Stepwise changes to an antibody Fv against glyoxalase

The target is a bacterial glyoxalase, whose residues carry no prefix: MMKIDHVAIIVDDPEAAAKWYIEKFGAELIYADSTWAFIEFENVKLAFVVKGQHPTHLAFETTQFAEDDRVKKHRDGSESVYRRDPWGNFYELIRYNE

The starting Fv, with heavy (H:) and light (L:) chains each numbered sequentially, is: VH: EVQLVESGGGLVQPGKSLKLSCEASGFSIKRIEMHWVRQAPGRGLESVAYIGEQKDEIKYADAVKGRFTVSRDNAKNLLFLQMNILKSEDTAMYYCARDVFNPLYWGQGTMVTVSS VL: DIQMTQSPSSLPASLGDRVTINCQASQDIKDYLNWYQQKPGKAPKLLIYYADYLEDGVPSRFSGSGSGRDSSFTISSLESEDIGSYYCQQGKSELVTFGPGTKLEIK

Folding the sequences together gives this model.
């Protein structure tokens, strides 16, 4: 059973969106700036991104990628593979290096 | 509005140097892989350089390796291409591109002409 | 390096025709395959990504298919604004590579 790491949704004002969701539902702020924000609920993280930064997507935590996957490295050292599902939605497989 | 704007192109003699800039707006390049792609007049598209989110994550086409250097300034949202020891075969339109989950989204290009 | 080929190199066609362009990779690239249109004097424009997903704002007459080494791009009914060059591009590697292009002309 895989863990959903985060959900990303497009907003025009990530800082305002993070503040609104924290006030409305409760969450811990991880990071926010004008292009990107990230908050943490008890069971899942929610990202707010401007259009053009990243598309909407679900992200699942994994320890394995397929041999032929295109792996992208993030600034924090984690790694991701981005795919689409059969209905055209993006999803992310993310691996944390520990 | 998302934009990529290249600058720094021009006419230059063989053996000389140019530095291209790409200014990004409407998104932050620090979370995006970036590319330089060129197109010689009347020719197809050719990758020049790749830079990942980590600034030392870099690849170059064989034709430019050792002569060109890609870099980024995340705070200023700028991507650079330092081109040294320019050759006539480097004459091309140079495009900056952002890699968003795989496909490329392009700037409008800056023309570099290497001629005596 | 992953080599990309494309056929045909030049494609004269009539308005309303169904047009197909083929792209081949030298190794398995899964569906990491994107298609671009380029008008003269303009930057390339993304049409199709991940082999068959249509970019927002692109007309539904454009489509793509394929995986592995072989992919194709189709215009179901050619319109006059579709004149230009078309490129496939593999995104399997960090340094991407492009097909040599197909020049689509109205005869």
């Amino acid at each position: 059973m895989m863990k959903i790491d985060h959900v990303a949704i497009i907003v025009d004002d990530p800082e305002a969106a993070a503040k609104w969701y924290i006030e409305k539902f409760g969450a811990e702020l991880i990071y926010a700036d004008s292009t990107w924000a990230f908050i943490e609920f008890e069971n899942v993280k929610l990202a707010f991104v401007v259009k053009g930064q990243h598309p909407t997507h679900l992200a699942f935590e994994t320890t394995q990628f397929a041999e032929d996957d295109r792996v992208k490295k993030h600034r924090d050292g984690s790694e991701s593979v981005y795919r689409r599902d059969p209905w055209g939605n993006f999803y992310e497989l993310i691996r944390y290096n520990e | 509005e998302v934009q990529l704007v290249e600058s720094g192109g021009g006419l230059v003699q063989p053996g000389k140097s140019l530095k291209l800039s790409c200014e990004a707006s409407g998104f932050s390049i620090k979370r995006i892989e970036m590319h330089w792609v060129r197109q010689a007049p009347g020719r197809g598209l050719e990758s020049v350089a790749y830079i990942g989110e980590q600034k030392d994550e870099i690849k170059y086409a064989d034709a430019v390796k050792g002569r060109f250097t890609v870099s980024r300034d995340n705070a200023k949202n700028l991507l650079f291409l330092q081109m040294n020891i320019l050759k006539s075969e480097d004459t091309a339109m140079y495009y900056c591109a952002r890699d968003v989950f795989n496909p490329l989204y392009w700037g409008q290009g800056t023309m570099v002409t290497v001629s005596s | 390096d992953i080599q990309m080929t494309q056929s045909p190199s030049s494609l004269p066609a009539s308005l309303g025709d169904r047009v197909t362009i083929n792209c081949q990779a030298s190794q398995d690239i899964k569906d990491y395959l994107n298609w671009y249109q380029q008008k003269p004097g303009k930057a390339p424009k993304l049409l199709i990504y991940y082999a068959d997903y249509l970019e927002d704002g692109v007309p539904s007459r454009f489509s793509g298919s394929g995986s592995g080494r072989d992919s194709s791009f189709t215009i179901s009914s050619l319109e006059s604004e579709d004149i230009g060059s078309y490129y496939c591009q593999q995104g399997k590697s960090e340094l991407v590579t492009f097909g040599p292009g197909t020049k689509l002309e109205i005869k």

Every structure and every shift in binding described here is computed, not measured.

Q: Step 1 is H:F101W + L:D31E + L:Y50H. In the starting design, our reference, H:Phe101 nestles among His54, Pro55, His57, Tyr82 and Phe90, and L:Asp31 pairs with Arg83. L:Tyr50 lies against Arg83, Arg84 and Phe90 and hydrogen-bonds to the Tyr82 backbone. Does this improve predicted binding, or is it a liability?

A: It's a large liability. The tryptophan loses His54, the glutamate keeps its salt bridge, and the histidine touches only Arg84. Nearby, L:Tyr32 loses hydrogen bonds to Asp69 and Arg70. The original rings probably fit these surfaces better.

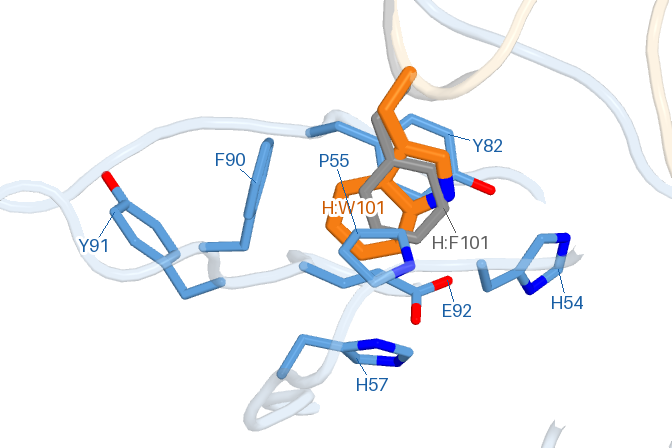
H:F101W is shown near His54, Pro55, His57, Tyr82 and Phe90, with the old side chain gray, the new one orange and target residues blue. Here and below, any dashes link polar atoms that lie close in one sampled model; the text goes by what most predictions agree on, which may be fewer bonds.

Q: Step 2 is H:E33D + H:R98Y. H:Glu33 forms salt bridges with Arg70 and Lys72, while H:Arg98 hydrogen-bonds to the Gly52 backbone. Is this a predicted upgrade over the reference?

A: No, it's a steep downgrade. The shorter aspartate reaches only Lys72, and the tyrosine merely grazes Gly52. Losing arginine's bond to the backbone may be costly, though this step cannot separate the two changes.

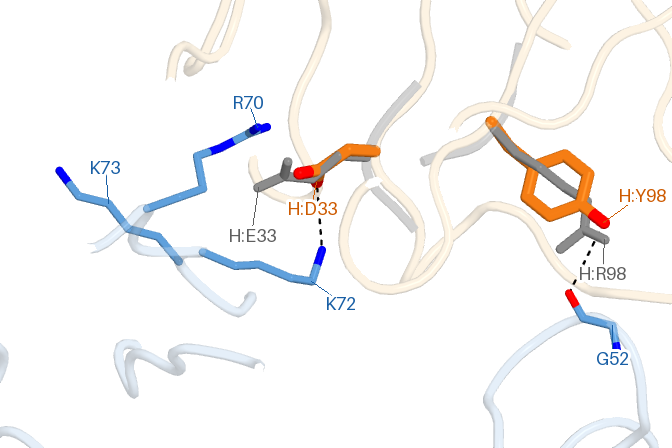
H:E33D + H:R98Y is shown with Gly52, Arg70, Lys72 and Lys73.

Q: Step 3 is H:D99E + L:S93E. H:Asp99 pairs with Lys72, and L:Ser93 just brushes Arg70. Would binding suffer?

A: No, it is predicted to hold steady, and the reference stays. H:Glu99 reaches both Arg70 and Lys72, but H:Glu33 loses its bridge to Arg70, and L:Glu93 remains peripheral. One acid seems simply to take over from another.

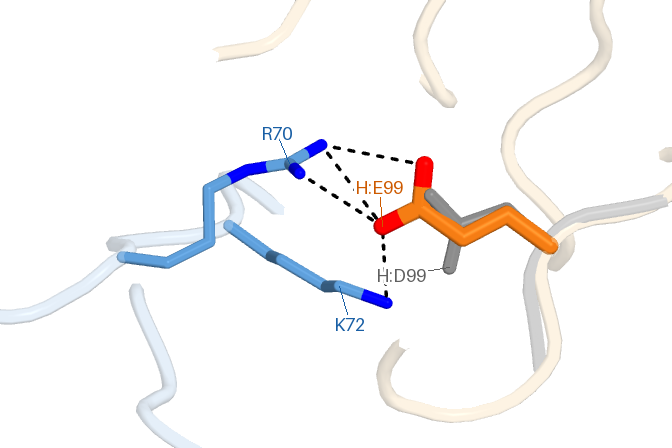
H:D99E is shown beside Arg70 and Lys72.

Q: Step 4 is H:E33K + H:E53Y + L:D52Q. H:Glu33 pairs with Arg70 and Lys72, H:Glu53 hydrogen-bonds to His74 and the Arg75 backbone, and L:Asp52 pairs with Arg84. Quick question: does the Fv bind better?

A: No, it is predicted to bind far worse. No reliable pose emerges, so the new contacts are unknown. Removing three acids from a basic surface, and putting a lysine in place of one, plausibly spoils the charge match.

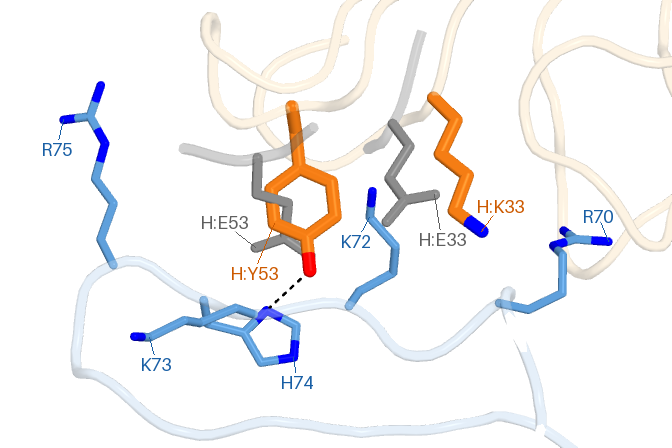
H:E33K + H:E53Y is shown with Arg70, Lys72, His74 and Arg75.

Q: Step 5 is H:R31V + L:Y32F + L:Y50R. H:Arg31 rests on Trp36, L:Tyr32 hydrogen-bonds to Asp69, Arg83 and the Arg70 backbone, and L:Tyr50 covers Arg83, Arg84 and Phe90. With only these differences, would binding remain the same?

A: No, predicted binding falls sharply, and the Fv cannot be placed with confidence. An arginine facing two target arginines is a reasonable suspect, as is the missing hydroxyl at L:Phe32.

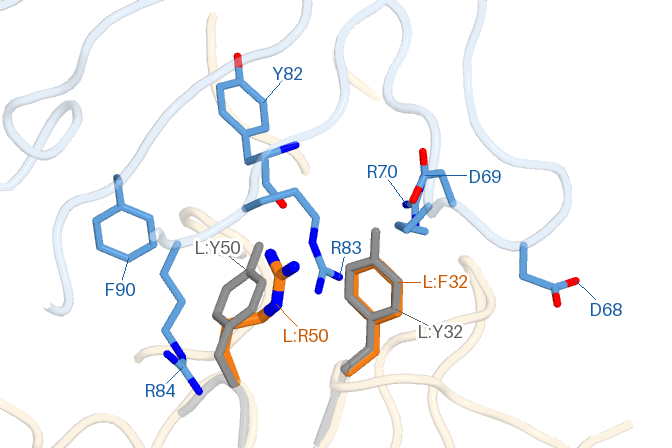
L:Y32F + L:Y50R is laid onto the earlier design's pose, near Asp69, Arg70, Arg83, Arg84 and Phe90.

Q: Step 6 is H:S28N + H:I32L + H:P103I. H:Ser28 touches Thr35 and bonds through its backbone to Gln53, H:Ile32 skims Gln53 and His54, and H:Pro103 makes no lasting contact. Is this variant a stronger or weaker binder than the reference?

A: Stronger, by prediction, and it becomes the reference. H:Asn28 and H:Leu32 behave like their predecessors, while H:Ile103 reaches Phe90 and neighbouring H:Asn102 gains a hydrogen bond to Lys72. The added hydrophobic contact and new bond may outweigh the bonds L:Tyr32 loses to Asp69 and Arg83.

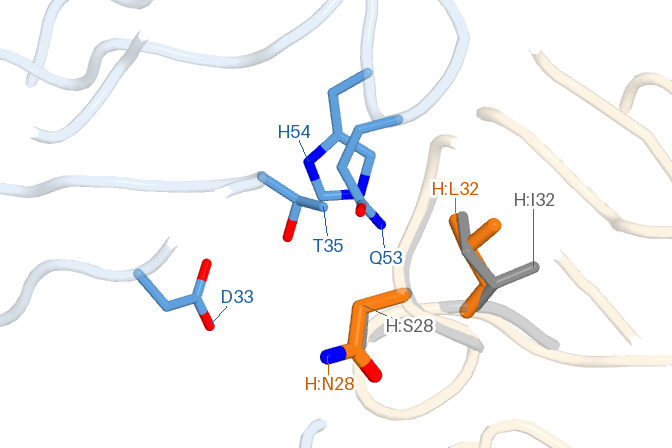
H:S28N + H:I32L is shown with Asp33, Thr35, Gln53 and His54.

Q: Step 7 is H:F27P + L:D52E + L:Y53R. H:Phe27 leans on Gln53, L:Asp52 pairs with Arg84, and L:Tyr53 lies across Arg84 and Gly88. Does this improve predicted binding, or is it a liability?

A: It's a severe liability, leaving no trustworthy pose to inspect. Proline may distort the first heavy-chain loop, and the new arginine may repel Arg84.

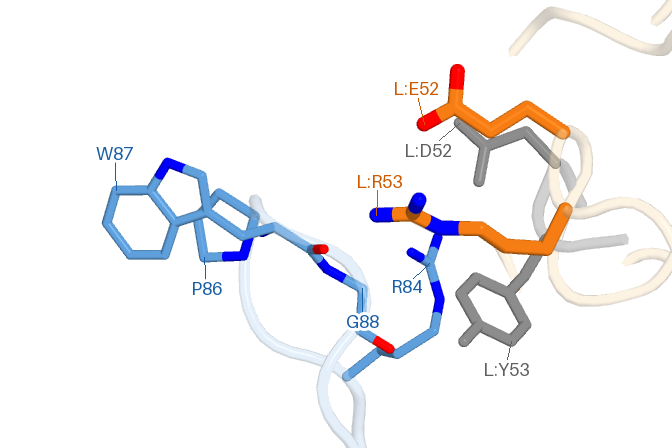
L:D52E + L:Y53R is shown with Arg84, Pro86, Trp87 and Gly88.

Q: Step 8 is H:L32M + L:Y32D + L:Y49F. H:Leu32 skims Gln53 and His54, L:Tyr32 sits against Arg70 and Arg83, and L:Tyr49 touches Phe90. Is this an upgrade over the reference?

A: No, it's a predicted downgrade. The methionine settles against Gln53 and the phenylalanine keeps Phe90, but L:Asp32 holds nothing steadily, and L:Lys30 loses its bridge to Asp69. A short acid apparently cannot replace a broad ring, even beside arginines.

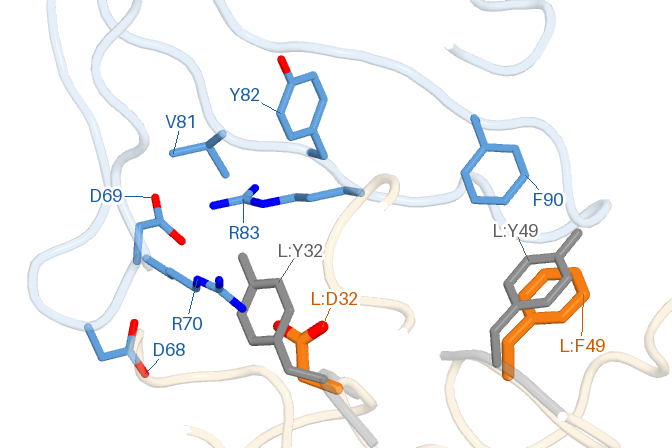
L:Y32D + L:Y49F is shown with Asp69, Arg70, Arg83 and Phe90.

Q: Step 9 is H:G26N + H:L32W + L:Y49L. H:Gly26 hardly reaches Thr35, Val50 and Lys51, H:Leu32 skims Gln53 and His54, and L:Tyr49 touches Phe90. Would binding suffer?

A: Yes, it is expected to. H:Asn26 bonds through its backbone to Gln53, the tryptophan presses on Gln53 and His54, and the leucine trades Phe90 for Arg84. Meanwhile H:Asn28 swaps contacts with Thr35 and Gln53 for Asp33, and H:Lys30 loses its bond to Tyr31. The added bulk may displace a loop that already fits.

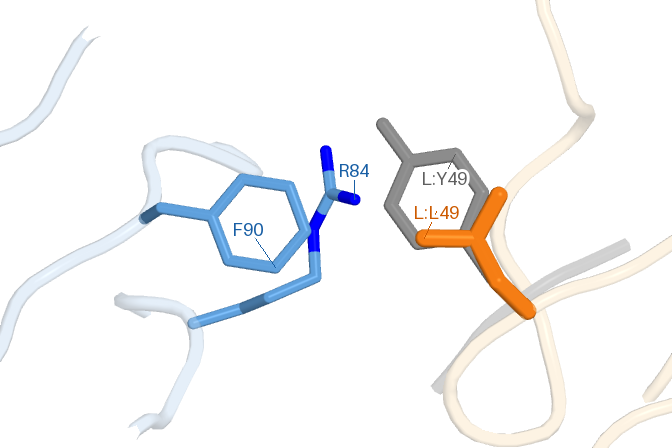
L:Y49L is shown with Arg84 and Phe90.

Q: Step 10 is H:N102Q + L:D31Q + L:S93D. H:Asn102 hydrogen-bonds to Lys72, L:Asp31 pairs with Arg83, and L:Ser93 brushes Arg70. Quickly, does the Fv bind better?

A: No, modelled binding is worse. H:Gln102 and L:Asp93 both engage Arg70, but neutral L:Gln31 gives up the Arg83 bridge. Lys72 loses H:Glu33 and H:Asp99 as charge partners while gaining H:Glu53. The disturbed salt bridges probably cost more than the new contacts return.

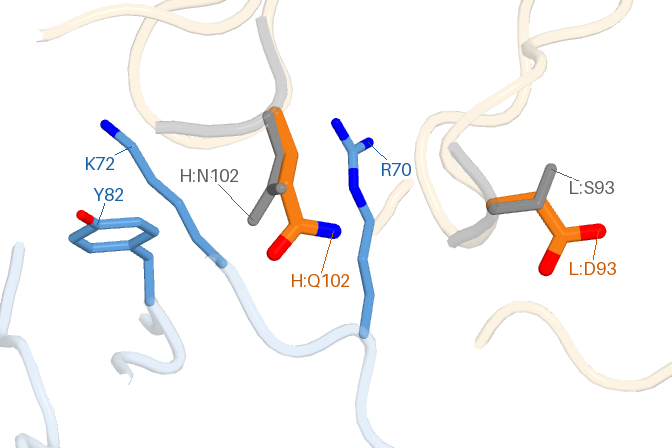
H:N102Q + L:S93D is shown with Arg70, Lys72 and Tyr82.

Q: Step 11 is H:R31H + H:E57N + L:K92Q. H:Arg31 rests on Trp36, H:Glu57 grazes Lys73, and L:Lys92 touches Asp68 and bonds to its backbone. If nothing else differed, would binding remain the same?

A: No, it is predicted to increase, and this becomes the reference. The histidine keeps Trp36, adds Gln53 and hydrogen-bonds to the target's Asp33. H:Asn57 sits free, L:Gln92 keeps the backbone bond, and L:Asp31 gains a bridge to Arg84. A compact polar ring may suit the Trp36 site, although no change here is tested alone.

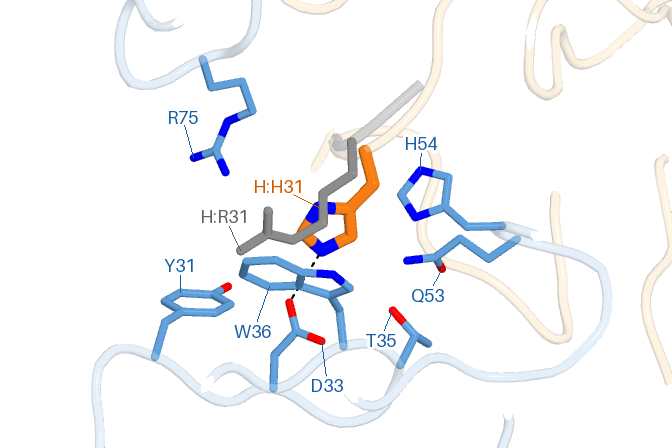
H:R31H is shown with Tyr31, Asp33, Trp36 and Gln53.

Q: Step 12 is H:F27G + L:Y53R. H:Phe27 leans on Gln53, while L:Tyr53 covers Arg84 and Gly88 and bonds to the latter's backbone. Is this variant stronger or weaker than the reference?

A: Weaker, as computed. Glycine leaves only glancing contact, the arginine puts positive charge next to Arg84, and H:His31 loses Asp33 and Gln53. Both charge repulsion and a looser heavy-chain loop could contribute.

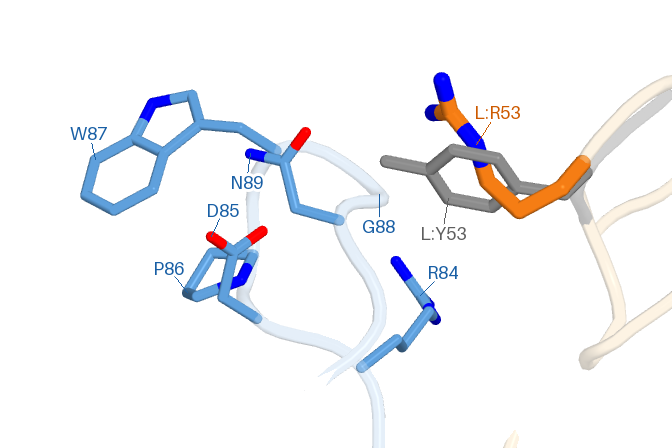
L:Y53R is shown with Arg84, Trp87 and Gly88.

Q: Step 13 is L:K30R + L:Y53F. L:Lys30 holds Asp68 by a salt bridge and a bond to its backbone, and L:Tyr53 covers Arg84 and Gly88. Does this improve predicted binding, or is it a liability?

A: Neither; it's neutral, and the reference stays. The arginine pairs with Asp68 and Asp69 but approaches Arg83, perhaps cancelling the gain. Phenylalanine keeps the packing and adds Trp87, suggesting that the ring matters more here than the hydroxyl.

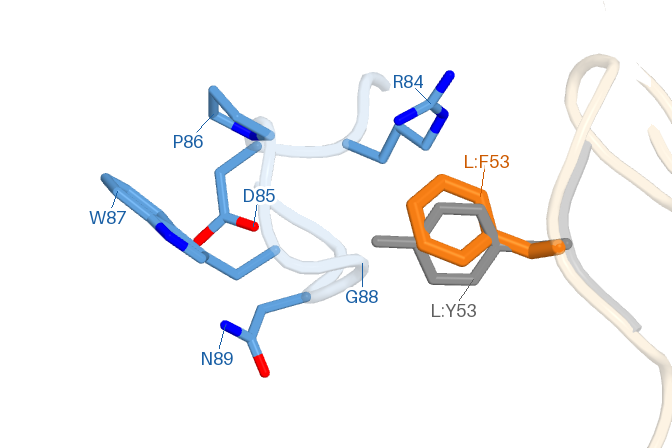
L:Y53F is shown with Arg84, Trp87 and Gly88.

Q: Step 14 is H:K55A + H:V100I + L:E94D. H:Lys55 has no stable partner, H:Val100 lightly skirts the loop from Gly52 to Pro55, and L:Glu94 lies against Arg70. Is this an upgrade?

A: No, it's a predicted downgrade. The alanine stays clear, the isoleucine meets Gln53, and the aspartate forms a salt bridge with Arg70. Elsewhere contacts are both gained and lost, and they do not clearly explain the decline.

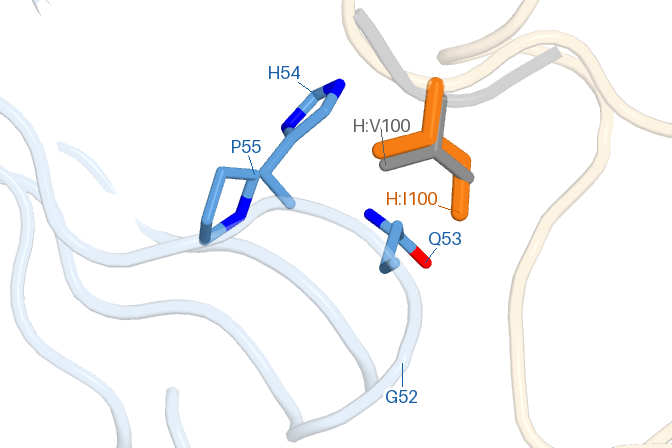
H:V100I is shown with Gly52, Gln53, His54 and Pro55.

Q: Step 15 is H:K30D + H:Q54E + H:V100Y. H:Lys30 bonds to Tyr31 and pairs with Asp33 while lying against Arg75. H:Gln54 touches Lys73 and bonds to the His74 backbone, and H:Val100 skirts Gly52 to Pro55. Would binding suffer?

A: Yes, predicted binding suffers greatly. H:Asp30 pairs with Arg75 but abandons Tyr31 and Asp33, H:Glu54 scarcely reaches His74, and H:His31 also loses its bond to Asp33. The tyrosine lies along the whole stretch that valine skirted, which seemingly cannot make up for the broken polar network.

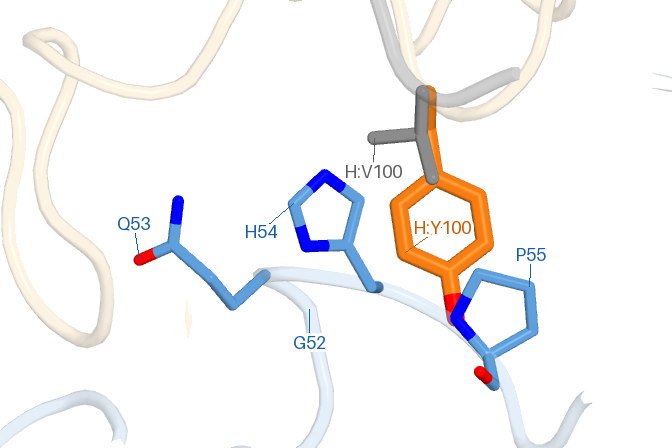
H:V100Y is shown with Gly52, Gln53, His54 and Pro55.

Q: Step 16 is H:E33D + L:Y49D. H:Glu33 bridges Arg70 and Lys72, and the framework residue L:Tyr49 touches Phe90. Quick question: does the Fv bind better?

A: Yes, predicted binding goes up, and this becomes the reference. H:Asp33 keeps only Lys72, while L:Asp49 pairs with Arg84 in place of L:Asp31 and L:Asp52, perhaps from a better position. H:E33D also appears in step 2, so that loss more likely reflects H:R98Y, although the backgrounds differ.

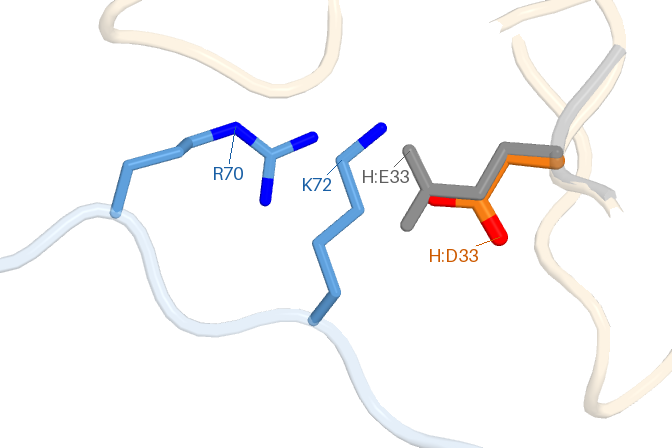
H:E33D is shown with Arg70 and Lys72.

Q: Step 17 is H:N102P + L:Y53L + L:E55D. H:Asn102 bonds to Lys72, L:Tyr53 covers Arg84 and Gly88, and L:Glu55 has no regular contact. With only these differences, would binding remain the same?

A: No, computed binding drops a long way. The proline and aspartate hold nothing steadily, and the leucine touches Arg84 and Phe90. H:Asp99 loses Lys72 and H:Phe101 loses His54, suggesting that proline both removes a hydrogen bond and reshapes the loop around it.

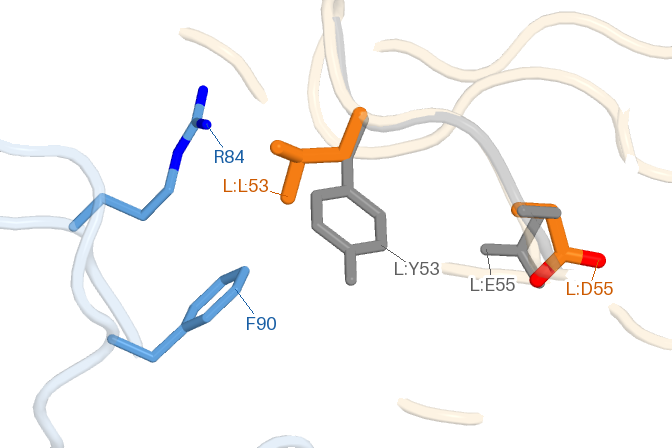
L:Y53L + L:E55D is shown near Arg84 and Phe90, with the old binder laid onto the new pose.

Q: Step 18 is L:Y50W + L:Y53E. L:Tyr50 bonds to the Tyr82 backbone and lies against Arg83, Arg84 and Phe90, and L:Tyr53 covers Arg84 and Gly88. Is this variant stronger or weaker than the reference?

A: Weaker, by prediction. The tryptophan packs broadly but lacks the Tyr82 bond, and the glutamate pairs with Arg84. H:Ile103 loses Phe90, and both L:Asp31 and L:Tyr32 lose Arg83. The larger ring may crowd its neighbours, and a salt bridge may not replace the packing of L:Tyr53.

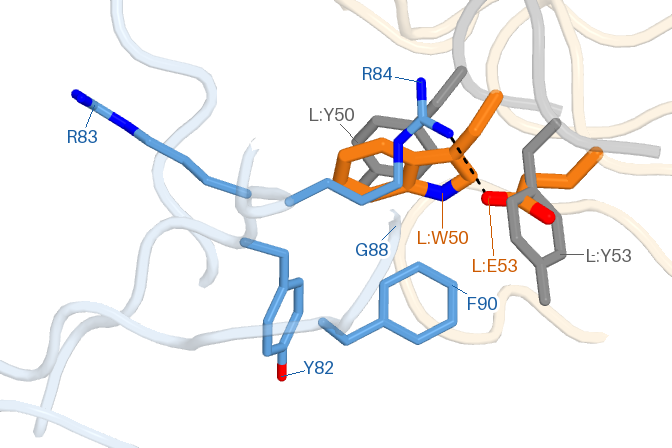
L:Y50W + L:Y53E is shown with Tyr82, Arg83, Arg84, Gly88 and Phe90.

The best design is that of step 16, predicted to bind far better than the start. It carries H:S28N + H:I32L + H:P103I, then H:R31H + H:E57N + L:K92Q, then H:E33D + L:Y49D.

Its sequence is: VH: EVQLVESGGGLVQPGKSLKLSCEASGFNIKHLDMHWVRQAPGRGLESVAYIGEQKDNIKYADAVKGRFTVSRDNAKNLLFLQMNILKSEDTAMYYCARDVFNILYWGQGTMVTVSS VL: DIQMTQSPSSLPASLGDRVTINCQASQDIKDYLNWYQQKPGKAPKLLIDYADYLEDGVPSRFSGSGSGRDSSFTISSLESEDIGSYYCQQGQSELVTFGPGTKLEIK

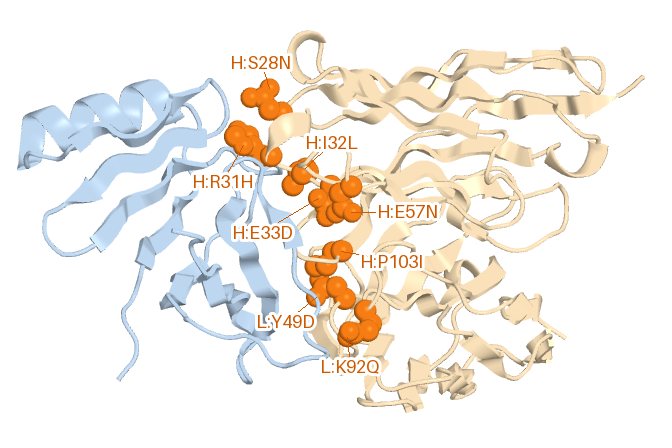
The final complex is shown with the target pale blue, the binder pale orange and side chains that differ from the start as orange spheres.

So what does this target want? Because the changes come in groups, each preference is an inference. The predictions favor a hydrophobic centre, with H:Phe101 among His54, Pro55, His57, Tyr82 and Phe90, and H:Ile103 also on Phe90. They favor rings against Arg70, Arg83 and Arg84, supplied by L:Tyr32, L:Tyr50 and L:Tyr53, the last of which can apparently be phenylalanine.

Around these, they favor well-placed acids: H:Asp33 and H:Asp99 at Lys72, supported by H:Asn102, with L:Asp31 at Arg83 and L:Asp49 at Arg84. The target's Asp33 suits hydrogen-bond donors, namely H:Asn28, H:Lys30 and H:His31, while H:Glu53, H:Gln54 and H:Arg98 hold the target's backbone.

The predictions disfavor positive charge facing Lys72 or Arg84, proline in place of H:Phe27 or H:Asn102, and extra bulk at H:Val100, H:Phe101 or L:Tyr50. A new contact is no guarantee of better predicted binding, so always ask what its neighbours give up.